The target was a DUF3303 domain-containing protein from Pseudomonadota. Its binding site ran from the end of a helix, through a loop rich in glycine and proline, onto a strand.

The target sequence, possibly one domain of a larger protein, was: MLFIVSWSISSANRNSAIERFLKTGGAPPTGVKMLGRWHAVGGASGFGVAEASDPAAIQKWVLEWSDLMTMEVQAALTDEQIAPLLAAAVGKQ

The starting design was an 87-residue minibinder: LEELIELVREYLSKEEKENFVQFVSSFDPESETFLGNAYLFLMYNIGGDEERGEKVREVFEKASKEELRKALREAARILREELRRAQ

The two are predicted to dock like this:
Amino acid sequence: MLFIVSWSISSANRNSAIERFLKTGGAPPTGVKMLGRWHAVGGASGFGVAEASDPAAIQKWVLEWSDLMTMEVQAALTDEQIAPLLAAAVGKQ
Amino acid sequence: LEELIELVREYLSKEEKENFVQFVSSFDPESETFLGNAYLFLMYNIGGDEERGEKVREVFEKASKEELRKALREAARILREELRRAQ
Repeated sequence: MLFIVSWSISSANRNSAIERFLKTGGAPPTGVKMLGRWHAVGGASGFGVAEASDPAAIQKWVLEWSDLMTMEVQAALTDEQIAPLLAAAVGKQ
Repeated sequence: LEELIELVREYLSKEEKENFVQFVSSFDPESETFLGNAYLFLMYNIGGDEERGEKVREVFEKASKEELRKALREAARILREELRRAQ
């Protein structure tokens, strides 16, 4: 299952978030695979795409960072997964 | 790239080795973000000494992306075994 993960960091937590990121590489916990990560120009936010079979692993990741930043999570679909749903929605068969 | 493996074995503390193993195992090694973040991780954790930082930089400059991916995965495998035996 794919997840879009986005974060934002207040100025008060900036240095602490940077230090933890550099020390750990921003690695998610076991059960989460990071497929890609992008940082917004400006340094206060970013997003990534992660894979996990259990959403509890994503929740653990969010909790590990909740002292420094706000993280939002959205379940996501590939083009292959969504295409038949879109075709059905517009009545093409 | 035995030099990369030597750097992580010699210069990372136990906690830093644990962080390295977790980092490498948590990324798709083919992702574009993997190699850049591996460099930042090693420069932060090893490169605080100018001589050590130059060694990290040199390895990343000399090796191809494929060689770096293989070396990082092999280093993580070796460190994981080393950490297990220390238990």

Every structure and every change in binding here came from computation, with nothing measured. Each step applied edits to the reference, meaning the best binder so far.

Step 1 combined E10R and N45H, for a large predicted loss. Binder Glu10 had made no lasting contact, while Asn45, in helix 3, had hydrogen-bonded to the backbone of target Lys23. The variant could not be placed reliably, so the cause was unclear, and the starting design remained the reference.

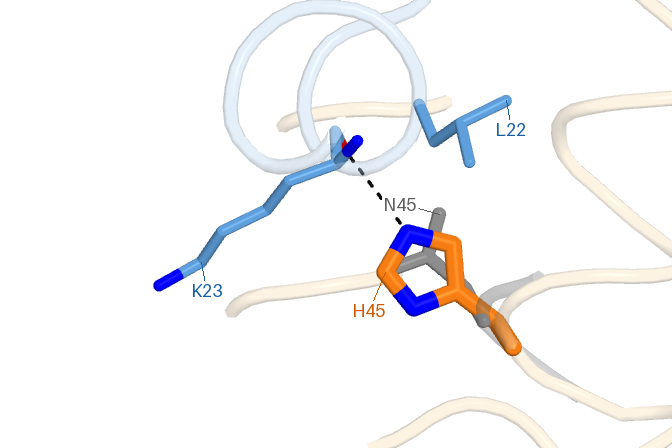
N45H beside target Leu22 and Lys23, with the old side chain gray, the new one orange and target residues blue. The close-ups each come from a single predicted structure, whose polar contacts are dashed; a bond that most other predictions lack is treated as absent in the text.

Step 2, with F27V, D28Q and S31D, gave a far poorer predicted binder. In this binder loop, Phe27 had rested against target Met34 and Arg37, Asp28 had paired backbones with that methionine, and Ser31 had grazed target Leu35. No dependable complex emerged; valine may have been too small to replace the ring.

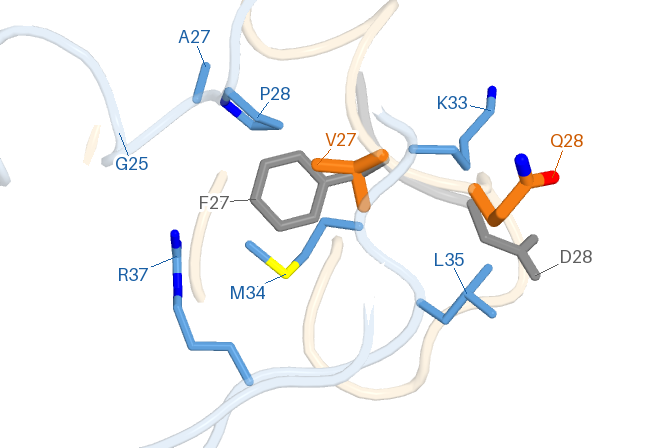
F27V and D28Q, laid onto the earlier pose, near target Met34, Leu35 and Arg37.

In step 3, E15D and S26W were predicted to weaken binding greatly. Binder Glu15 had formed a salt bridge with target Lys23, and binder Ser26 had hydrogen-bonded to the target backbone at Pro28 and Met34. The new arrangement was uncertain, but tryptophan plausibly crowded a spot suited to serine.

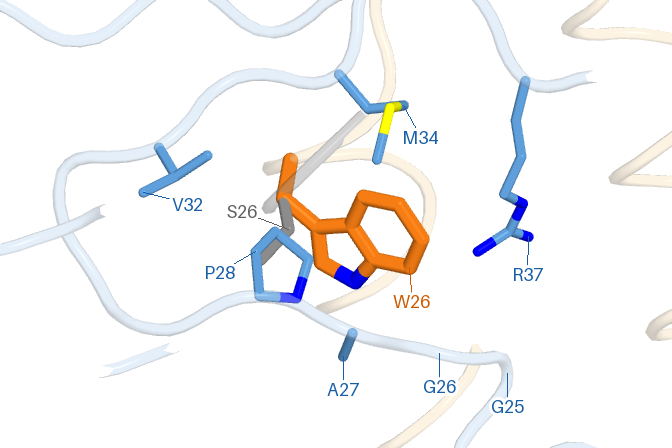
S26W among target Ala27, Pro28 and Met34.

With S25L and S31D in step 4, predicted affinity fell steeply. The binder's two serines had only brushed target Lys33 and Leu35, respectively. Such light contacts did not explain why the variant found no convincing position.

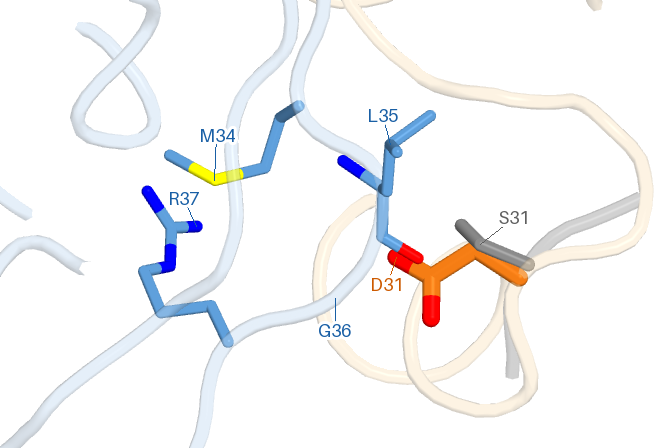
S31D near target Met34, Leu35 and Gly36.

Step 5 brought F27D and Y44E, which were expected to hurt badly. Binder Phe27 had covered target Met34 and Arg37, and binder Tyr44 had leaned on target Leu22 and Lys23. Carboxylates are costly to bury against nonpolar atoms, which may be why no clear binding mode remained.

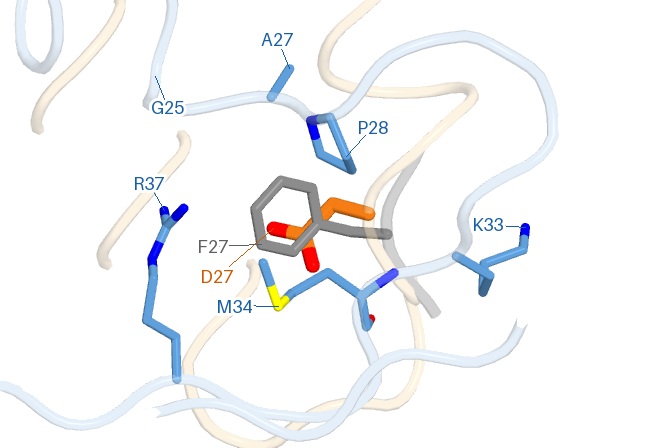
F27D, superimposed on the earlier pose, beside target Met34 and Arg37.

Step 6 made N19Y, Q22K, E66K and R80Y, and the result was a predicted loss. Binder Gln22 had hydrogen-bonded to the backbone of target Pro28, binder Asn19 had skimmed target Lys23 and Thr24, and the other two lacked stable contacts. Losing the glutamine may have mattered, though the variant's placement was too doubtful to tell.

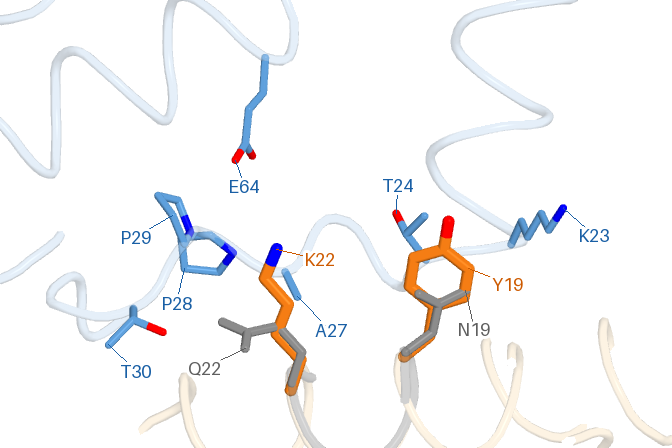
Q22K and N19Y with target Lys23, Thr24 and Pro28.

E15W and F23T, in step 7, produced a much poorer predicted binder. They removed the binder's acidic partner for target Lys23 and a ring that had lain over target Gly25 and Ala27. The new complex was unresolved, but threonine probably could not cover those small residues as phenylalanine had.

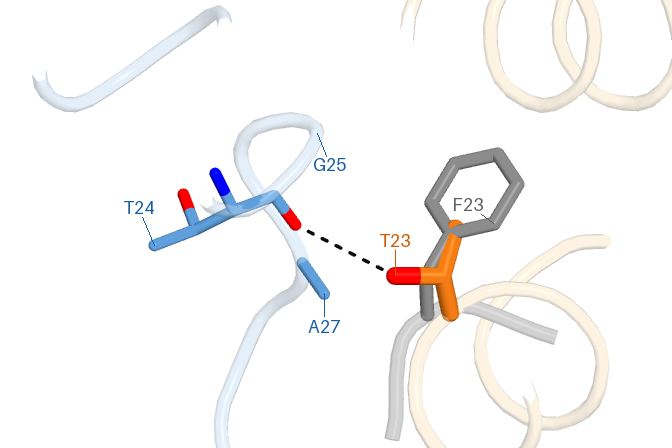
F23T next to target Thr24, Gly25 and Ala27.

Step 8 tried Q22N, S26Y and F27K, and predicted affinity fell sharply. Binder Gln22 and Ser26 had both held the backbone of target Pro28; one became shorter and the other much bulkier. Binder Lys27 might also have been repelled by target Arg37, although no trustworthy structure showed this.

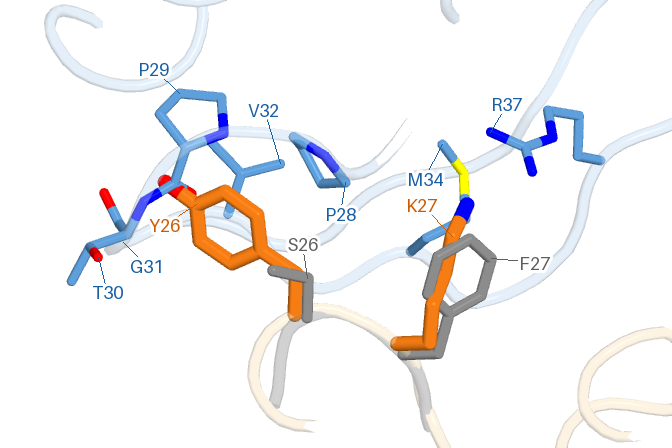
F27K and S26Y, overlaid on the earlier pose, with target Pro28, Met34 and Arg37.

Step 9 introduced Q22H, S26W, D28W and N45W, at a large predicted loss. All four binder positions had hydrogen-bonded to the target backbone, at Pro28, Met34 or Lys23. The variant had no well-defined position, perhaps because three tryptophans prevented the close approach those bonds required.

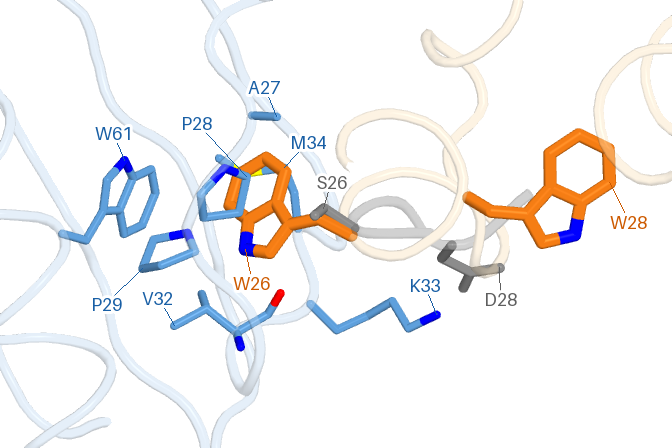
S26W and D28W, set onto the earlier pose, near target Pro28, Lys33 and Met34.

In step 10, F23M, S31E and Y44W were predicted to weaken binding severely. The binder's Phe23 and Tyr44 had pressed against the target's loop and helix, respectively, while its Ser31 had been peripheral. No reliable complex formed, hinting that hydrophobicity without the same shape was insufficient, though the added charge could also have been responsible.

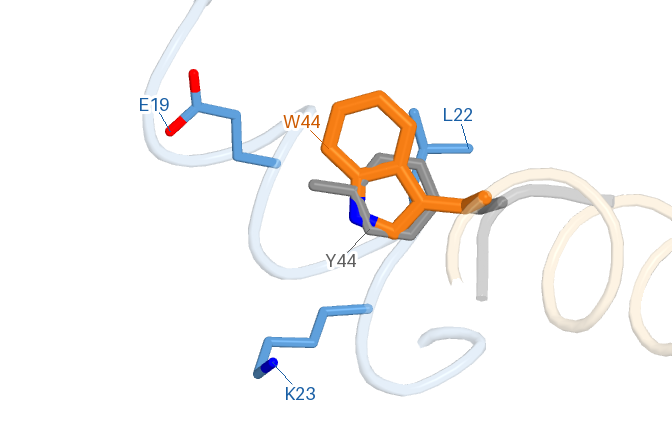
Y44W alongside target Glu19, Leu22 and Lys23.

Step 11 joined F23H, T33Y and F41Q in a far poorer predicted binder. Binder Phe23 and Phe41 had covered parts of the target between Lys23 and Ala27, and binder Thr33 had fitted against target Gly36. Polarity at the first two and bulk at the third were plausible causes, but the new contacts could not be established.

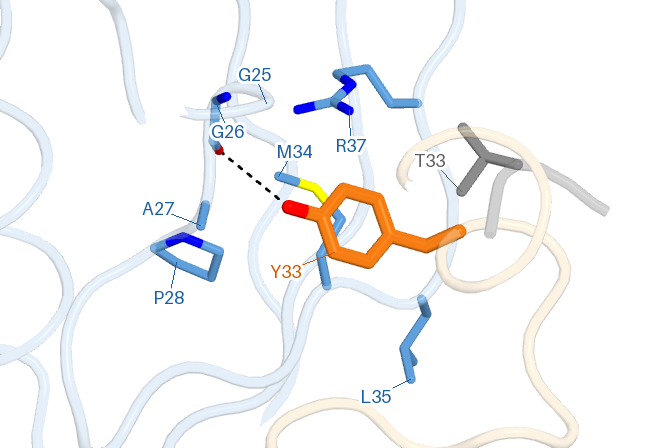
T33Y with target Met34, Leu35 and Arg37.

Step 12 applied N19Y, F27Y, P29I and N45H, for a predicted gain. Binder Tyr19 now lay against target Lys23 and Thr24, which asparagine had scarcely reached. Binder Tyr27 kept a ring on target Met34 and added hydrogen bonds to target Arg37 and the backbone of Gly25 and Gly26; tyrosine's hydroxyl suits such a polar rim beside a nonpolar patch.

Binder His45 retained the backbone bond to target Lys23 and also nestled against it, binder Ile29 made no lasting contact, and binder Thr33 gained a bond to the backbone of target Arg37. No single edit could be credited, and N19Y and N45H had both appeared in predicted losses with other partners. All four were carried into the new reference.

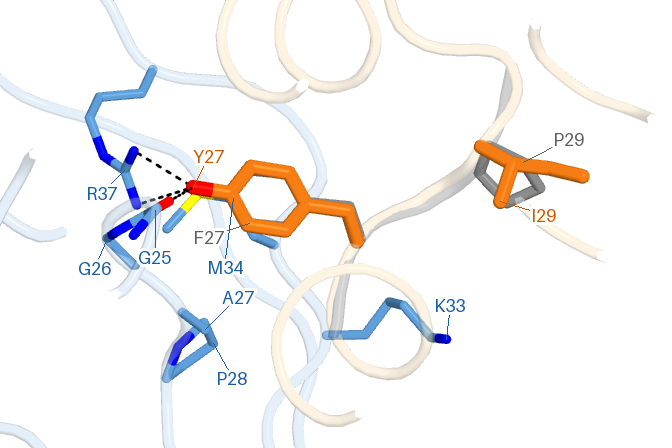
F27Y and P29I near target Gly25, Gly26, Met34 and Arg37.

Y27W and H45E, in step 13, were expected to hurt. Binder Trp27 still covered target Met34 but lacked tyrosine's hydrogen bonds, and binder Glu45 hardly reached target Lys23 despite its opposite charge. New contacts elsewhere, including a salt bridge from binder Glu15 to that lysine, apparently did not compensate.

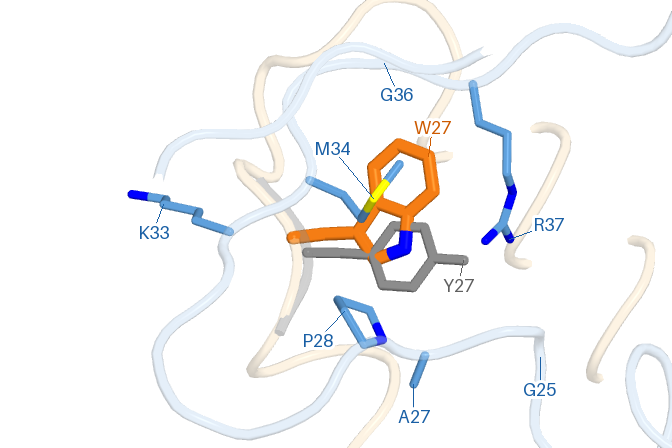
Y27W beside target Met34, Gly36 and Arg37.

Step 14 made E2S, Q22N, Y27F and H45N, and predicted affinity fell a long way. Restoring binder Phe27 removed the hydroxyl's bonds, and the restored Asn45 missed the backbone bond to target Lys23. The shorter binder Asn22 lost its bond to target Pro28, while binder Ser2 stayed out of the interface. Together, the missing hydrogen bonds offered a likely explanation.

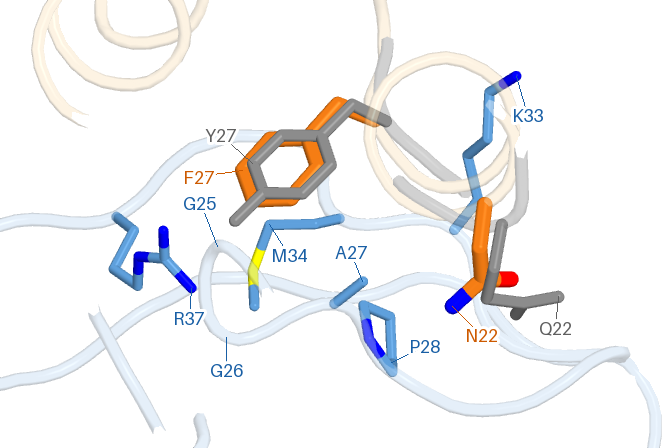
Y27F and Q22N with target Gly25, Gly26, Pro28 and Met34.

Step 15 paired Y27E with N37L, giving a large predicted loss. The binder gave up its ring on target Met34, and its Asn37, in light contact with target Phe21, Gly25 and Arg37, became nonpolar. With no credible placement, it seemed that an acid near the arginine could not make up for those changes.

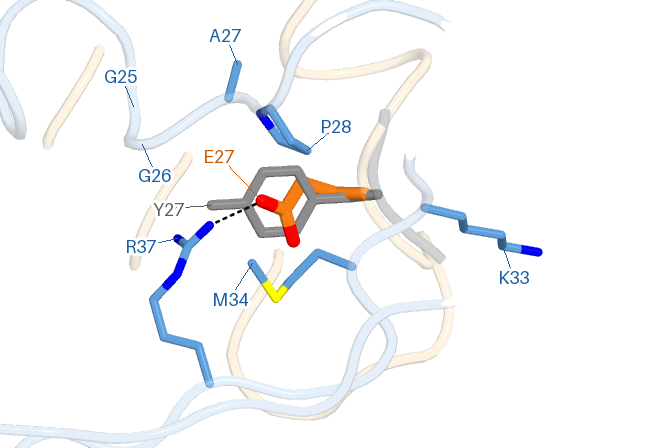
Y27E near target Gly26, Met34 and Arg37.

In step 16, Y27W, T33L and L40F yielded a much poorer predicted binder. Binder Thr33 had fitted against target Gly36 and bonded to the backbone of Arg37, whereas binder Leu40 had merely grazed target Leu22. Tryptophan at binder position 27 had allowed a defined complex in step 13 and none appeared here, casting suspicion on its companions.

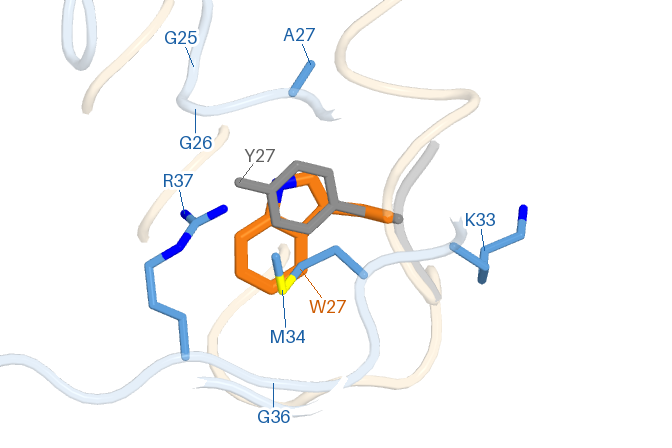
Y27W, placed onto the earlier pose, with target Met34, Gly36 and Arg37.

T33E and F41I, in step 17, were predicted to weaken binding drastically. Binder Thr33 had sat close to the target's strand, and binder Phe41 had spanned target Lys23 and Thr24. A longer, charged side chain and a smaller, branched one probably fitted less well, though the resulting geometry was uncertain.

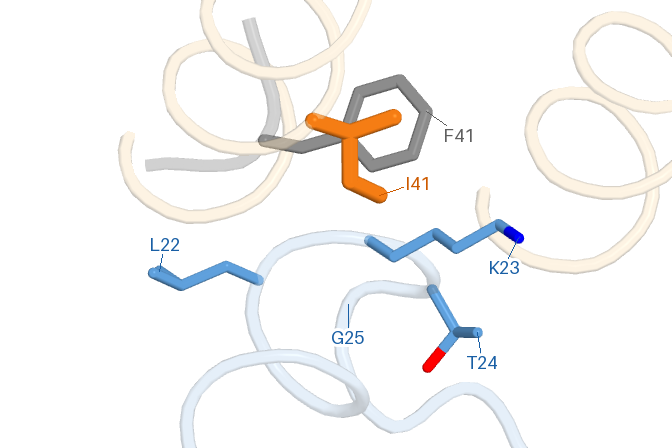
F41I beside target Leu22, Lys23 and Thr24.

Step 18 introduced G48P and E50P, and predicted affinity rose. Neither binder position contacted the target steadily before or after, and binder Thr33 lost its packing against target Arg37, so the contacts did not explain the result. Proline restricts the backbone and may have steadied the binder's loop and the start of helix 4. Both edits joined the reference.

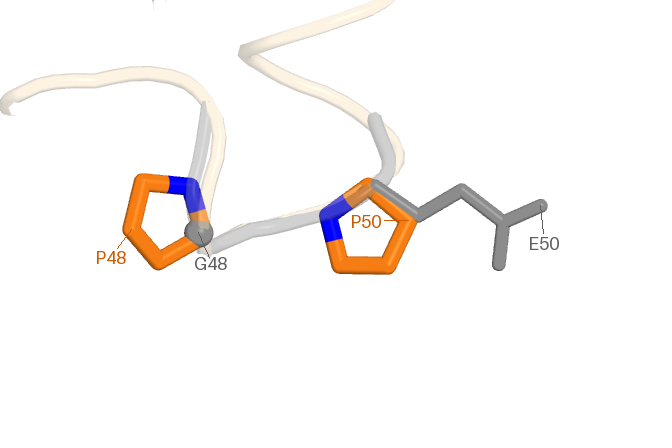
G48P and E50P, with no target residue close enough to be drawn.

In step 19, S25E, E32P and K70E were expected to help, and they were kept. Binder Glu25 only brushed target Lys33, as serine had, and the other two made no lasting contact. Nearby, binder Ser31 gained a bond to the backbone of target Leu35, and binder Thr33 settled against target Arg37 and Trp38. Meanwhile, binder Ser26 lost its bond to target Pro28, and binder Tyr27 lost its bond to target Gly25 and its packing against Gly26. A stiffer loop may have shifted contact toward the strand, but no edit was tested alone.

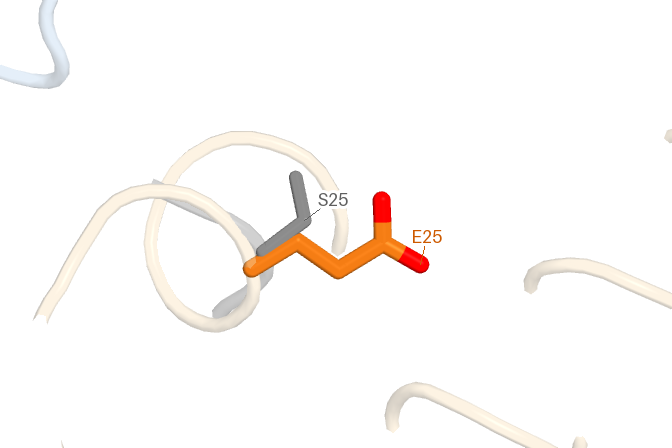
S25E, with no target residue near enough to be shown.

That design was the best overall, and a far better predicted binder than the start. It carried N19Y, S25E, F27Y, P29I, E32P, N45H, G48P, E50P and K70E.

Its sequence was: LEELIELVREYLSKEEKEYFVQFVESYDIESPTFLGNAYLFLMYHIGPDPERGEKVREVFEKASKEELREALREAARILREELRRAQ

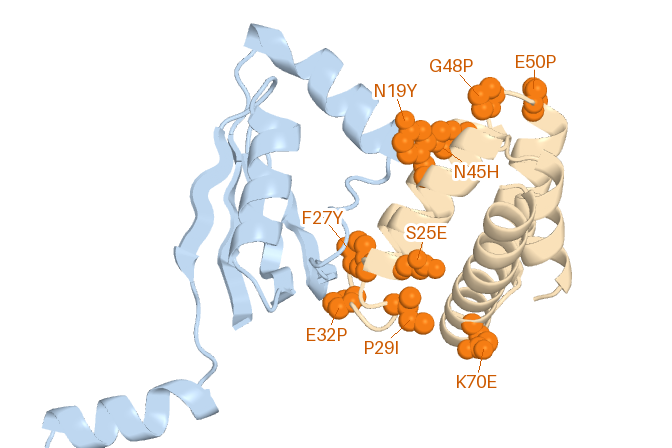
The whole final complex, with the target pale blue, the binder pale orange and side chains that differ from the start as orange spheres.

So what did this target want? Over its helix end and adjoining loop, from Leu22 to Gly25, the predictions favored aromatic cover from binder Tyr19, Phe23, Phe41 and Tyr44, with His45 adding both packing and a hydrogen bond to the backbone. Against target Met34 they favored tyrosine at binder position 27, although its hydrogen bonds did not all persist and may not have been the reason.

Where the target offered its backbone, the predictions favored modest polar residues on the binder: Gln22 and Asn37 reaching the loop, and Ser26, Asp28, Ser31 and Thr33 lying close along the strand. Outside the contacts, prolines at binder positions 32, 48 and 50 accompanied predicted gains. Since edits always came in groups, these preferences remained inferences, but the predictions argued against bulk at binder positions 26 and 33, charge at 27, and trading the interface rings for smaller or charged side chains.